Substitutions in a minibinder against a Saponaria officinalis cyclin

The target was a cyclin from Saponaria officinalis.

Target sequence: MGNPITKSKNSDHHSQNGSSTSKNGSKLPEFLSNMASILERKIQTNEKMLRRSRTKERVTIYHGTRPPTLSIRQYLSRVFEYSNCSPSCFVVGYIYMEKFIQQSGCYVTTLNVHRILLACVLVAVKFLEDECFNNAYLAKIGGVSTAEINRLEIKLLLTLNYRIYVSPEAFHHYSAMLASAAENEGPGTASRILQLVWSEREPVKQRSSKTRR

Starting binder: DFFDFLRELRRKFKDSSDPEELVELMKSNADERFRERILELLEDLTPDSRERYARFFLKLMSDYFDDDDDDDDDD

Computed backbone of the complex, before any changes:
Amino acid sequence: MGNPITKSKNSDHHSQNGSSTSKNGSKLPEFLSNMASILERKIQTNEKMLRRSRTKERVTIYHGTRPPTLSIRQYLSRVFEYSNCSPSCFVVGYIYMEKFIQQSGCYVTTLNVHRILLACVLVAVKFLEDECFNNAYLAKIGGVSTAEINRLEIKLLLTLNYRIYVSPEAFHHYSAMLASAAENEGPGTASRILQLVWSEREPVKQRSSKTRR
Amino acid sequence: DFFDFLRELRRKFKDSSDPEELVELMKSNADERFRERILELLEDLTPDSRERYARFFLKLMSDYFDDDDDDDDDD
Repeated sequence: MGNPITKSKNSDHHSQNGSSTSKNGSKLPEFLSNMASILERKIQTNEKMLRRSRTKERVTIYHGTRPPTLSIRQYLSRVFEYSNCSPSCFVVGYIYMEKFIQQSGCYVTTLNVHRILLACVLVAVKFLEDECFNNAYLAKIGGVSTAEINRLEIKLLLTLNYRIYVSPEAFHHYSAMLASAAENEGPGTASRILQLVWSEREPVKQRSSKTRR
Repeated sequence: DFFDFLRELRRKFKDSSDPEELVELMKSNADERFRERILELLEDLTPDSRERYARFFLKLMSDYFDDDDDDDDDD
């Protein structure tokens, strides 16, 4: 119950959200659109490989029973629009996905990508944001039950061995890669994105007096 | 297993919101396997990162054990 959505974040940054969320065109920041494209290519490659090798997809709790009705782009757009979390949570969530794939040996496919993304964003929001929505809220946005998102979160954390800190260097690297537009990928750009993320979400210490010492 | 660790921490941390108290509880409690891993994780981090981890675990507890059923614990 207890208001999972961060009220202070909502009250201070609603103008940014309101200005673009009502539009119909591409609502996704460029890096999220690029993320969707990268994932689509990975999935195409993975599914081709699985068919050719006759390697059956390992079914995990991340697999839905049916192909999803939303594309990756539509799903990211939905989660981004309704979660109100910062773009940095999606960069960090993508990093978690990459580590999850590496650690688990899982191939991301059409049947599992949505649930993996949802869990990754959930953990990222909890780690990066001062206050965040509860699991039930994101589950509703993501089209799963609360019990389901809880299992997805726990499995992700176990697979990552709870190593969810992301260094500025790693954040910079993946931010640049996701930006894909070379003009925005310079070292200063990713470092600036990291600084903006931390200053926007710096713990309430910056808002409560004397957080600087 | 992870749930058992969180449930134990929730029970002992229930009356506090201080992240440093959670860190101390992690050091002194729970499954030895989990405790050792958590300590390794926290020792390599800056104080700010440790606080962020503690707050992350508090959020996990809130999602899993504020459903009333988990607040009852085994007793």

All structures and binding effects described here are computed predictions, not experimental measurements.

Step 1 made K59R and Y64H in the binder's fourth helix, and the pair was computed to be favorable. Arg59 kept the lysine's hydrogen bonds to the backbone of target Lys126 and Glu129 and added one to that of Asp130, plausibly because arginine offers more donors. His64 still lay against target Asn150 and Ile154 and bonded to Glu153, but lost the tyrosine's bond to the Asn150 backbone. Both were carried forward, their separate contributions unknown.

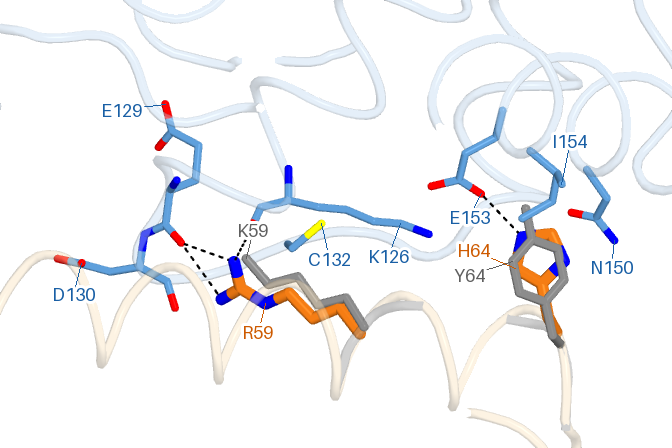
K59R and Y64H near target Lys126, Asp130 and Glu153, with the old binder laid onto the new pose, old side chains gray, new ones orange and target residues blue. The close-ups each come from a single predicted structure, whose polar contacts are dashed; a bond that most other predictions lack is treated as absent in the text.

Step 2, D1I with H64D, was far inferior to the running best by the score. No reliable binding pose emerged. Binder Asp1 had made no stable contact, whereas His64 had bonded to target Glu153. An aspartate there might repel that glutamate, though the two substitutions were not separated.

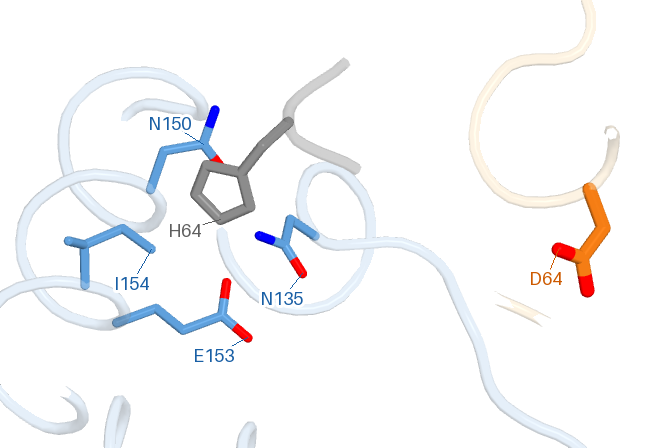
H64D laid onto the earlier design's pose, near target Asn150, Glu153 and Ile154.

Step 3 tried D1F alone, which was computed to be unfavorable. Neither residue held a contact with the target. Elsewhere, binder Phe34 gained contact with target Tyr162, while binder Leu45 left Tyr165 and Phe57 left Tyr162. Any effect was apparently indirect.

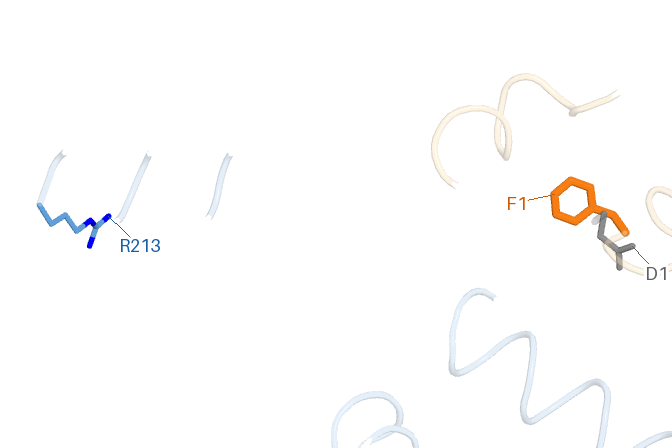
D1F, shown with target Arg213.

In step 4, L41Q and F56Q together were computed to be strongly unfavorable, leaving no trustworthy pose. Binder Leu41, in the third helix, had rested on target Tyr162 and Arg163. Phe56, in the fourth, had nestled among target Val123, Lys126, Phe127, Leu157 and Ile164. Polar amides probably suited these largely nonpolar surfaces poorly.

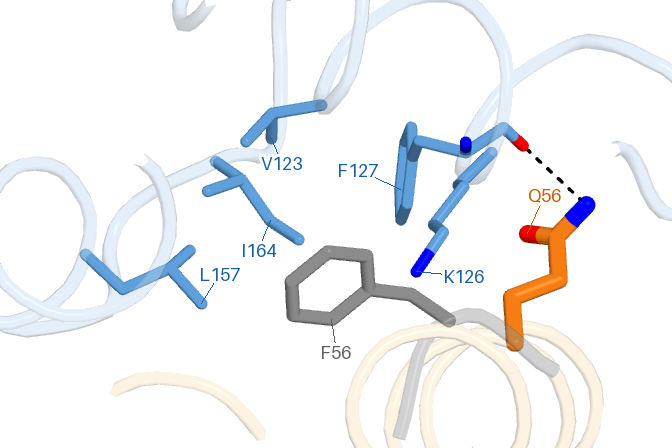
F56Q with target Val123, Lys126, Phe127, Leu157 and Ile164.

Step 5 combined F57L and L60A and came out far inferior by the score. Binder Phe57 had touched target Tyr162, but leucine made no lasting contact. Leu60 had covered target Glu153 and Leu157, whereas alanine only grazed Lys126. The binder moved, and its Tyr53 lost a hydrogen bond to the target Ile164 backbone. Shrinking both side chains likely removed too much packing surface.

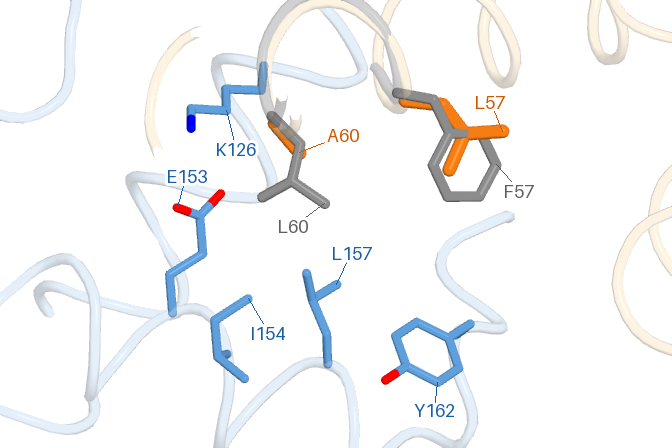
L60A and F57L with target Lys126, Glu153, Leu157 and Tyr162.

The substitutions of step 6, E40K and F56H, were computed to be unfavorable. Binder Glu40, in the third helix, had formed salt bridges with target Arg163 and Arg207, which the positively charged lysine could not replace. His56 kept most of the phenylalanine's neighbors and bonded to target Tyr162, but lost Val123. In the altered pose, binder Leu41 left its partners and binder Arg7 approached the like charge of target Arg163. Either substitution could have been responsible.

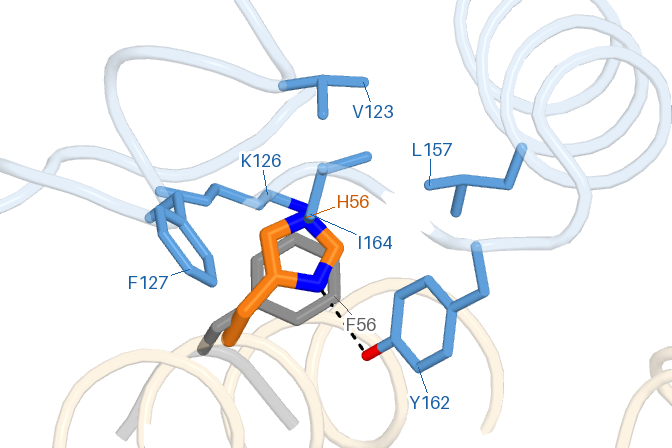
F56H with target Val123, Phe127, Leu157, Tyr162 and Ile164.

Step 7 paired E40Q with D63Y and was far inferior by the score. Neutral Gln40 lost both arginine salt bridges. Binder Asp63 had formed a salt bridge with target Lys126 and a hydrogen bond to the Asn135 backbone, while tyrosine merely lay against Lys126, Cys132 and Asn134. The pose changed too. Removing two acids that faced basic target residues was the likely cost.

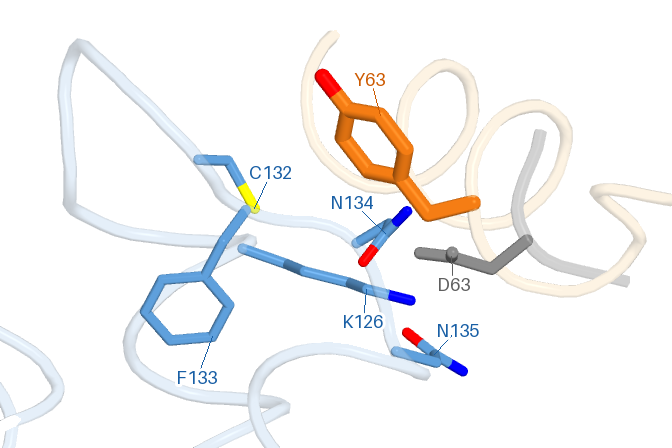
D63Y with target Lys126, Cys132, Asn134 and Asn135.

For step 8, F56Y with L60G, the computed effect was strongly unfavorable. Tyr56 retained all of the phenylalanine's neighbors and added a hydrogen bond to target Glu153. Gly60 made a backbone bond to target Lys126 but gave up the leucine's packing. The binder repositioned, losing the salt bridge from its Glu40 to target Arg163. Glycine tends to weaken helices and was a plausible cause, but the tyrosine was never tested alone.

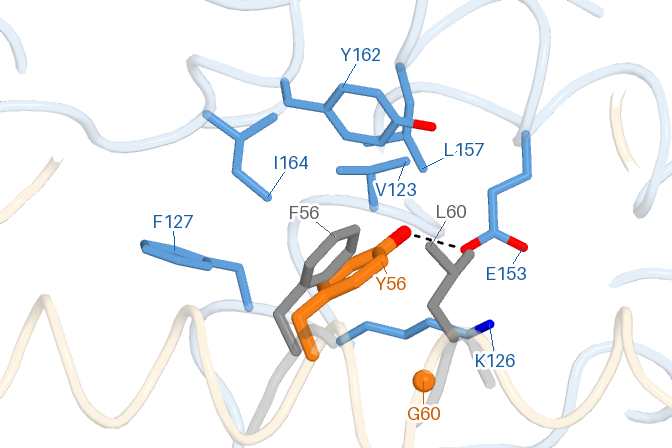
F56Y and L60G with target Phe127, Glu153, Leu157 and Ile164.

Step 9, D1G, was computed to be essentially neutral, and the running best stayed unchanged. Like aspartate, glycine at the binder's N-terminus formed no persistent contact, suggesting that the acid there was dispensable.

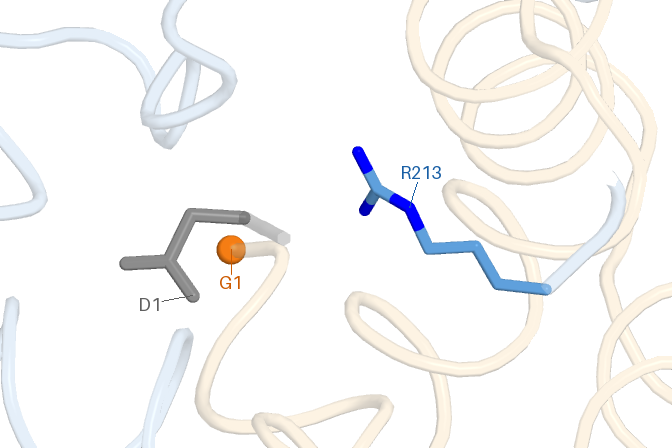
D1G, shown with target Arg213.

Step 10 introduced D44E in the third helix, and it was superior by the score. Binder Asp44 had only brushed target Arg201, whereas Glu44 settled against it. The extra methylene probably gave the acid the reach it needed toward this basic residue. Glu44 joined the running best.

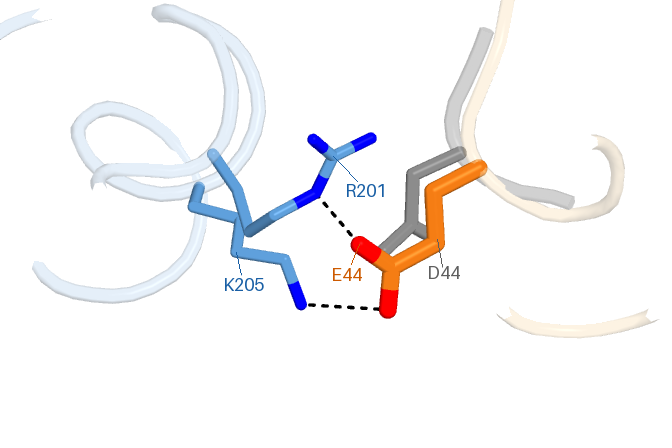
D44E with target Arg201 and Lys205.

In step 11, R52K and Y53M in the fourth helix were computed to be favorable. Lys52 stayed on target Phe127 but lost the arginine's contacts with Leu128. Met53 kept the packing against target Phe127 and Ile164, giving up Tyr165 and the tyrosine's hydrogen bonds to the Tyr162 and Ile164 backbone. Binder Glu40 gained packing against target Arg163. Flexible methionine may have fitted this nonpolar patch more easily, but the contacts did not clearly explain the gain. Both substitutions were kept.

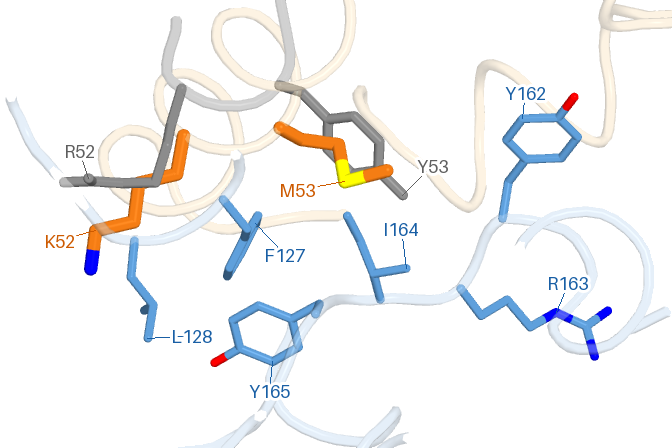
Y53M and R52K with target Phe127, Leu128, Ile164 and Tyr165.

Step 12, L42I with T46P, was far inferior by the score. Binder position 42, in the third helix, had no stable target contact before or after. In the following loop, Pro46 reached target Tyr165, which threonine had not. The pose moved, with binder Glu44 now pairing with target Arg163 and Glu40 losing its packing there. A branched residue in the helix or a rigid one in the loop may have altered the binder's shape.

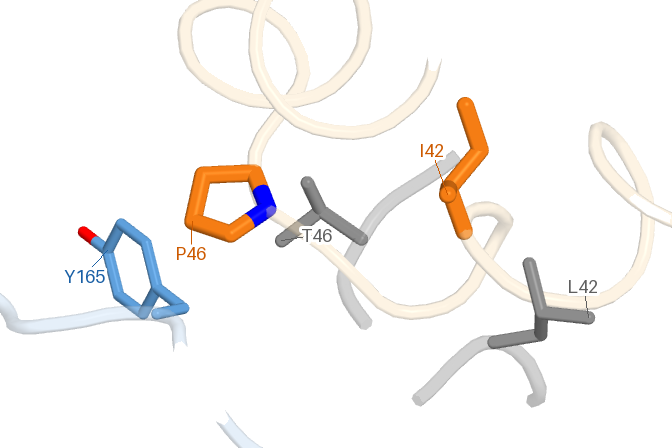
T46P and L42I with target Tyr165, the old binder laid onto the new pose.

Step 13 made R37N alone, and it was computed to be strongly unfavorable. Binder Arg37, in the third helix, had made only glancing contact with target Asn161 and Tyr162. Asparagine formed a hydrogen bond to Asn161, but the binder was displaced and its Glu40 again lost packing against target Arg163. Asparagine's poorer fit to helices may have outweighed the new bond.

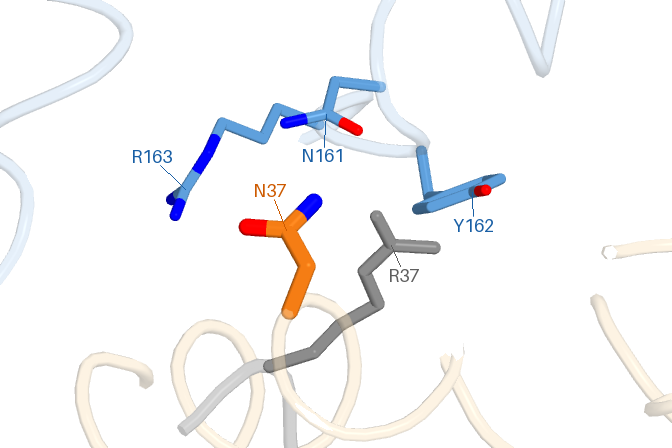
R37N with target Asn161, Tyr162 and Arg163.

With L41A and E43A, step 14 was inferior by the score. Ala41 still touched target Tyr162 and Arg163, and binder position 43 engaged the target in neither form. Binder Phe2 and Phe34 gained contacts, but Glu40 lost both its packing and its salt bridge with target Arg163. The larger leucine may have helped hold that pairing in place.

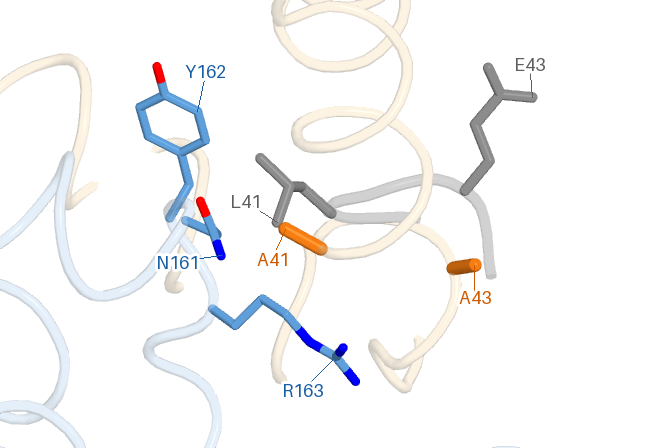
L41A and E43A with target Asn161, Tyr162 and Arg163.

Step 15 combined R37N and E43A, a pair computed to be strongly unfavorable. Here Asn37 only skimmed target Tyr162 and Arg163, Ala43 made no stable contact, and binder Leu41 lost Tyr162. Since R37N alone had also fared much worse, it was the likelier cause.

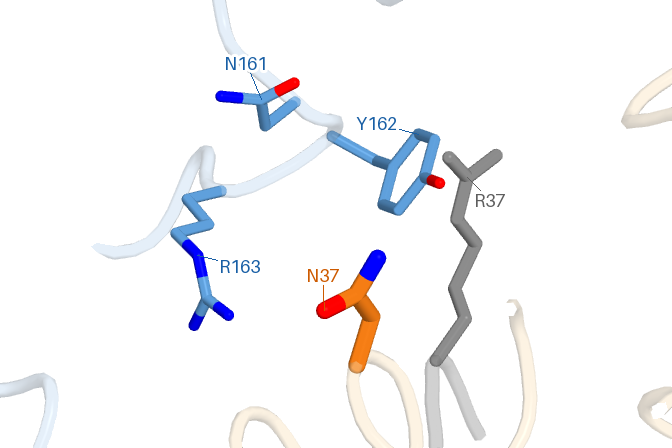
R37N with target Asn161, Tyr162 and Arg163.

The best design overall came from step 11 and carried D44E, R52K, Y53M, K59R and Y64H. It was far superior to the starting binder by the score, with a confidently predicted interface.

Final binder: DFFDFLRELRRKFKDSSDPEELVELMKSNADERFRERILELLEELTPDSREKMARFFLRLMSDHFDDDDDDDDDD

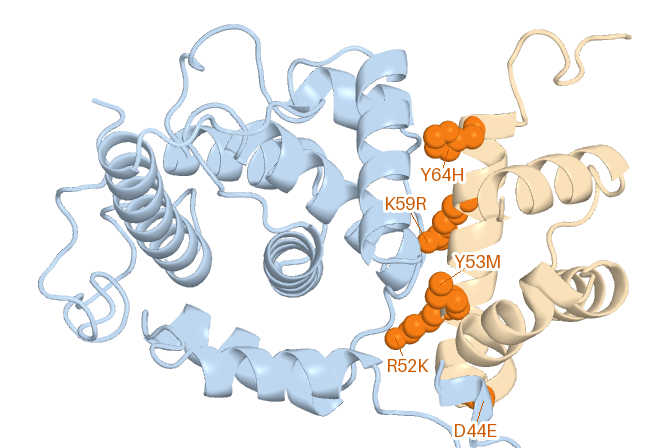
The final complex, with the target pale blue, the binder pale orange and side chains that differ from the start as orange spheres.

The predictions favored a nonpolar core on the binder's fourth helix: Phe56 among target Val123, Phe127, Leu157 and Ile164, Met53 on Phe127 and Ile164, and Leu60 on Glu153 and Leu157. Binder Leu41 extended this surface to target Tyr162 and Arg163, with Phe2 on Tyr162 and Phe3 on Ile154. Around the core they favored matched charges, with binder Glu40, Glu44 and Asp63 facing target Arg163, Arg201 and Lys126, and binder Arg55 facing target Asp130. Binder Arg59 supplied hydrogen bonds to the backbone of target Lys126, Glu129 and Asp130, and His64 one to Glu153.

The predictions disfavored smaller or more polar residues at binder positions 41, 56, 57 and 60, loss of the acids at 40 and 63, and an acid at 64, although all of this evidence came from paired substitutions. They also disfavored Phe1, Asn37 and the combination of Ile42 with Pro46, all at positions with little initial target contact. A new hydrogen bond did not make up for a disturbed pose in any design that had both.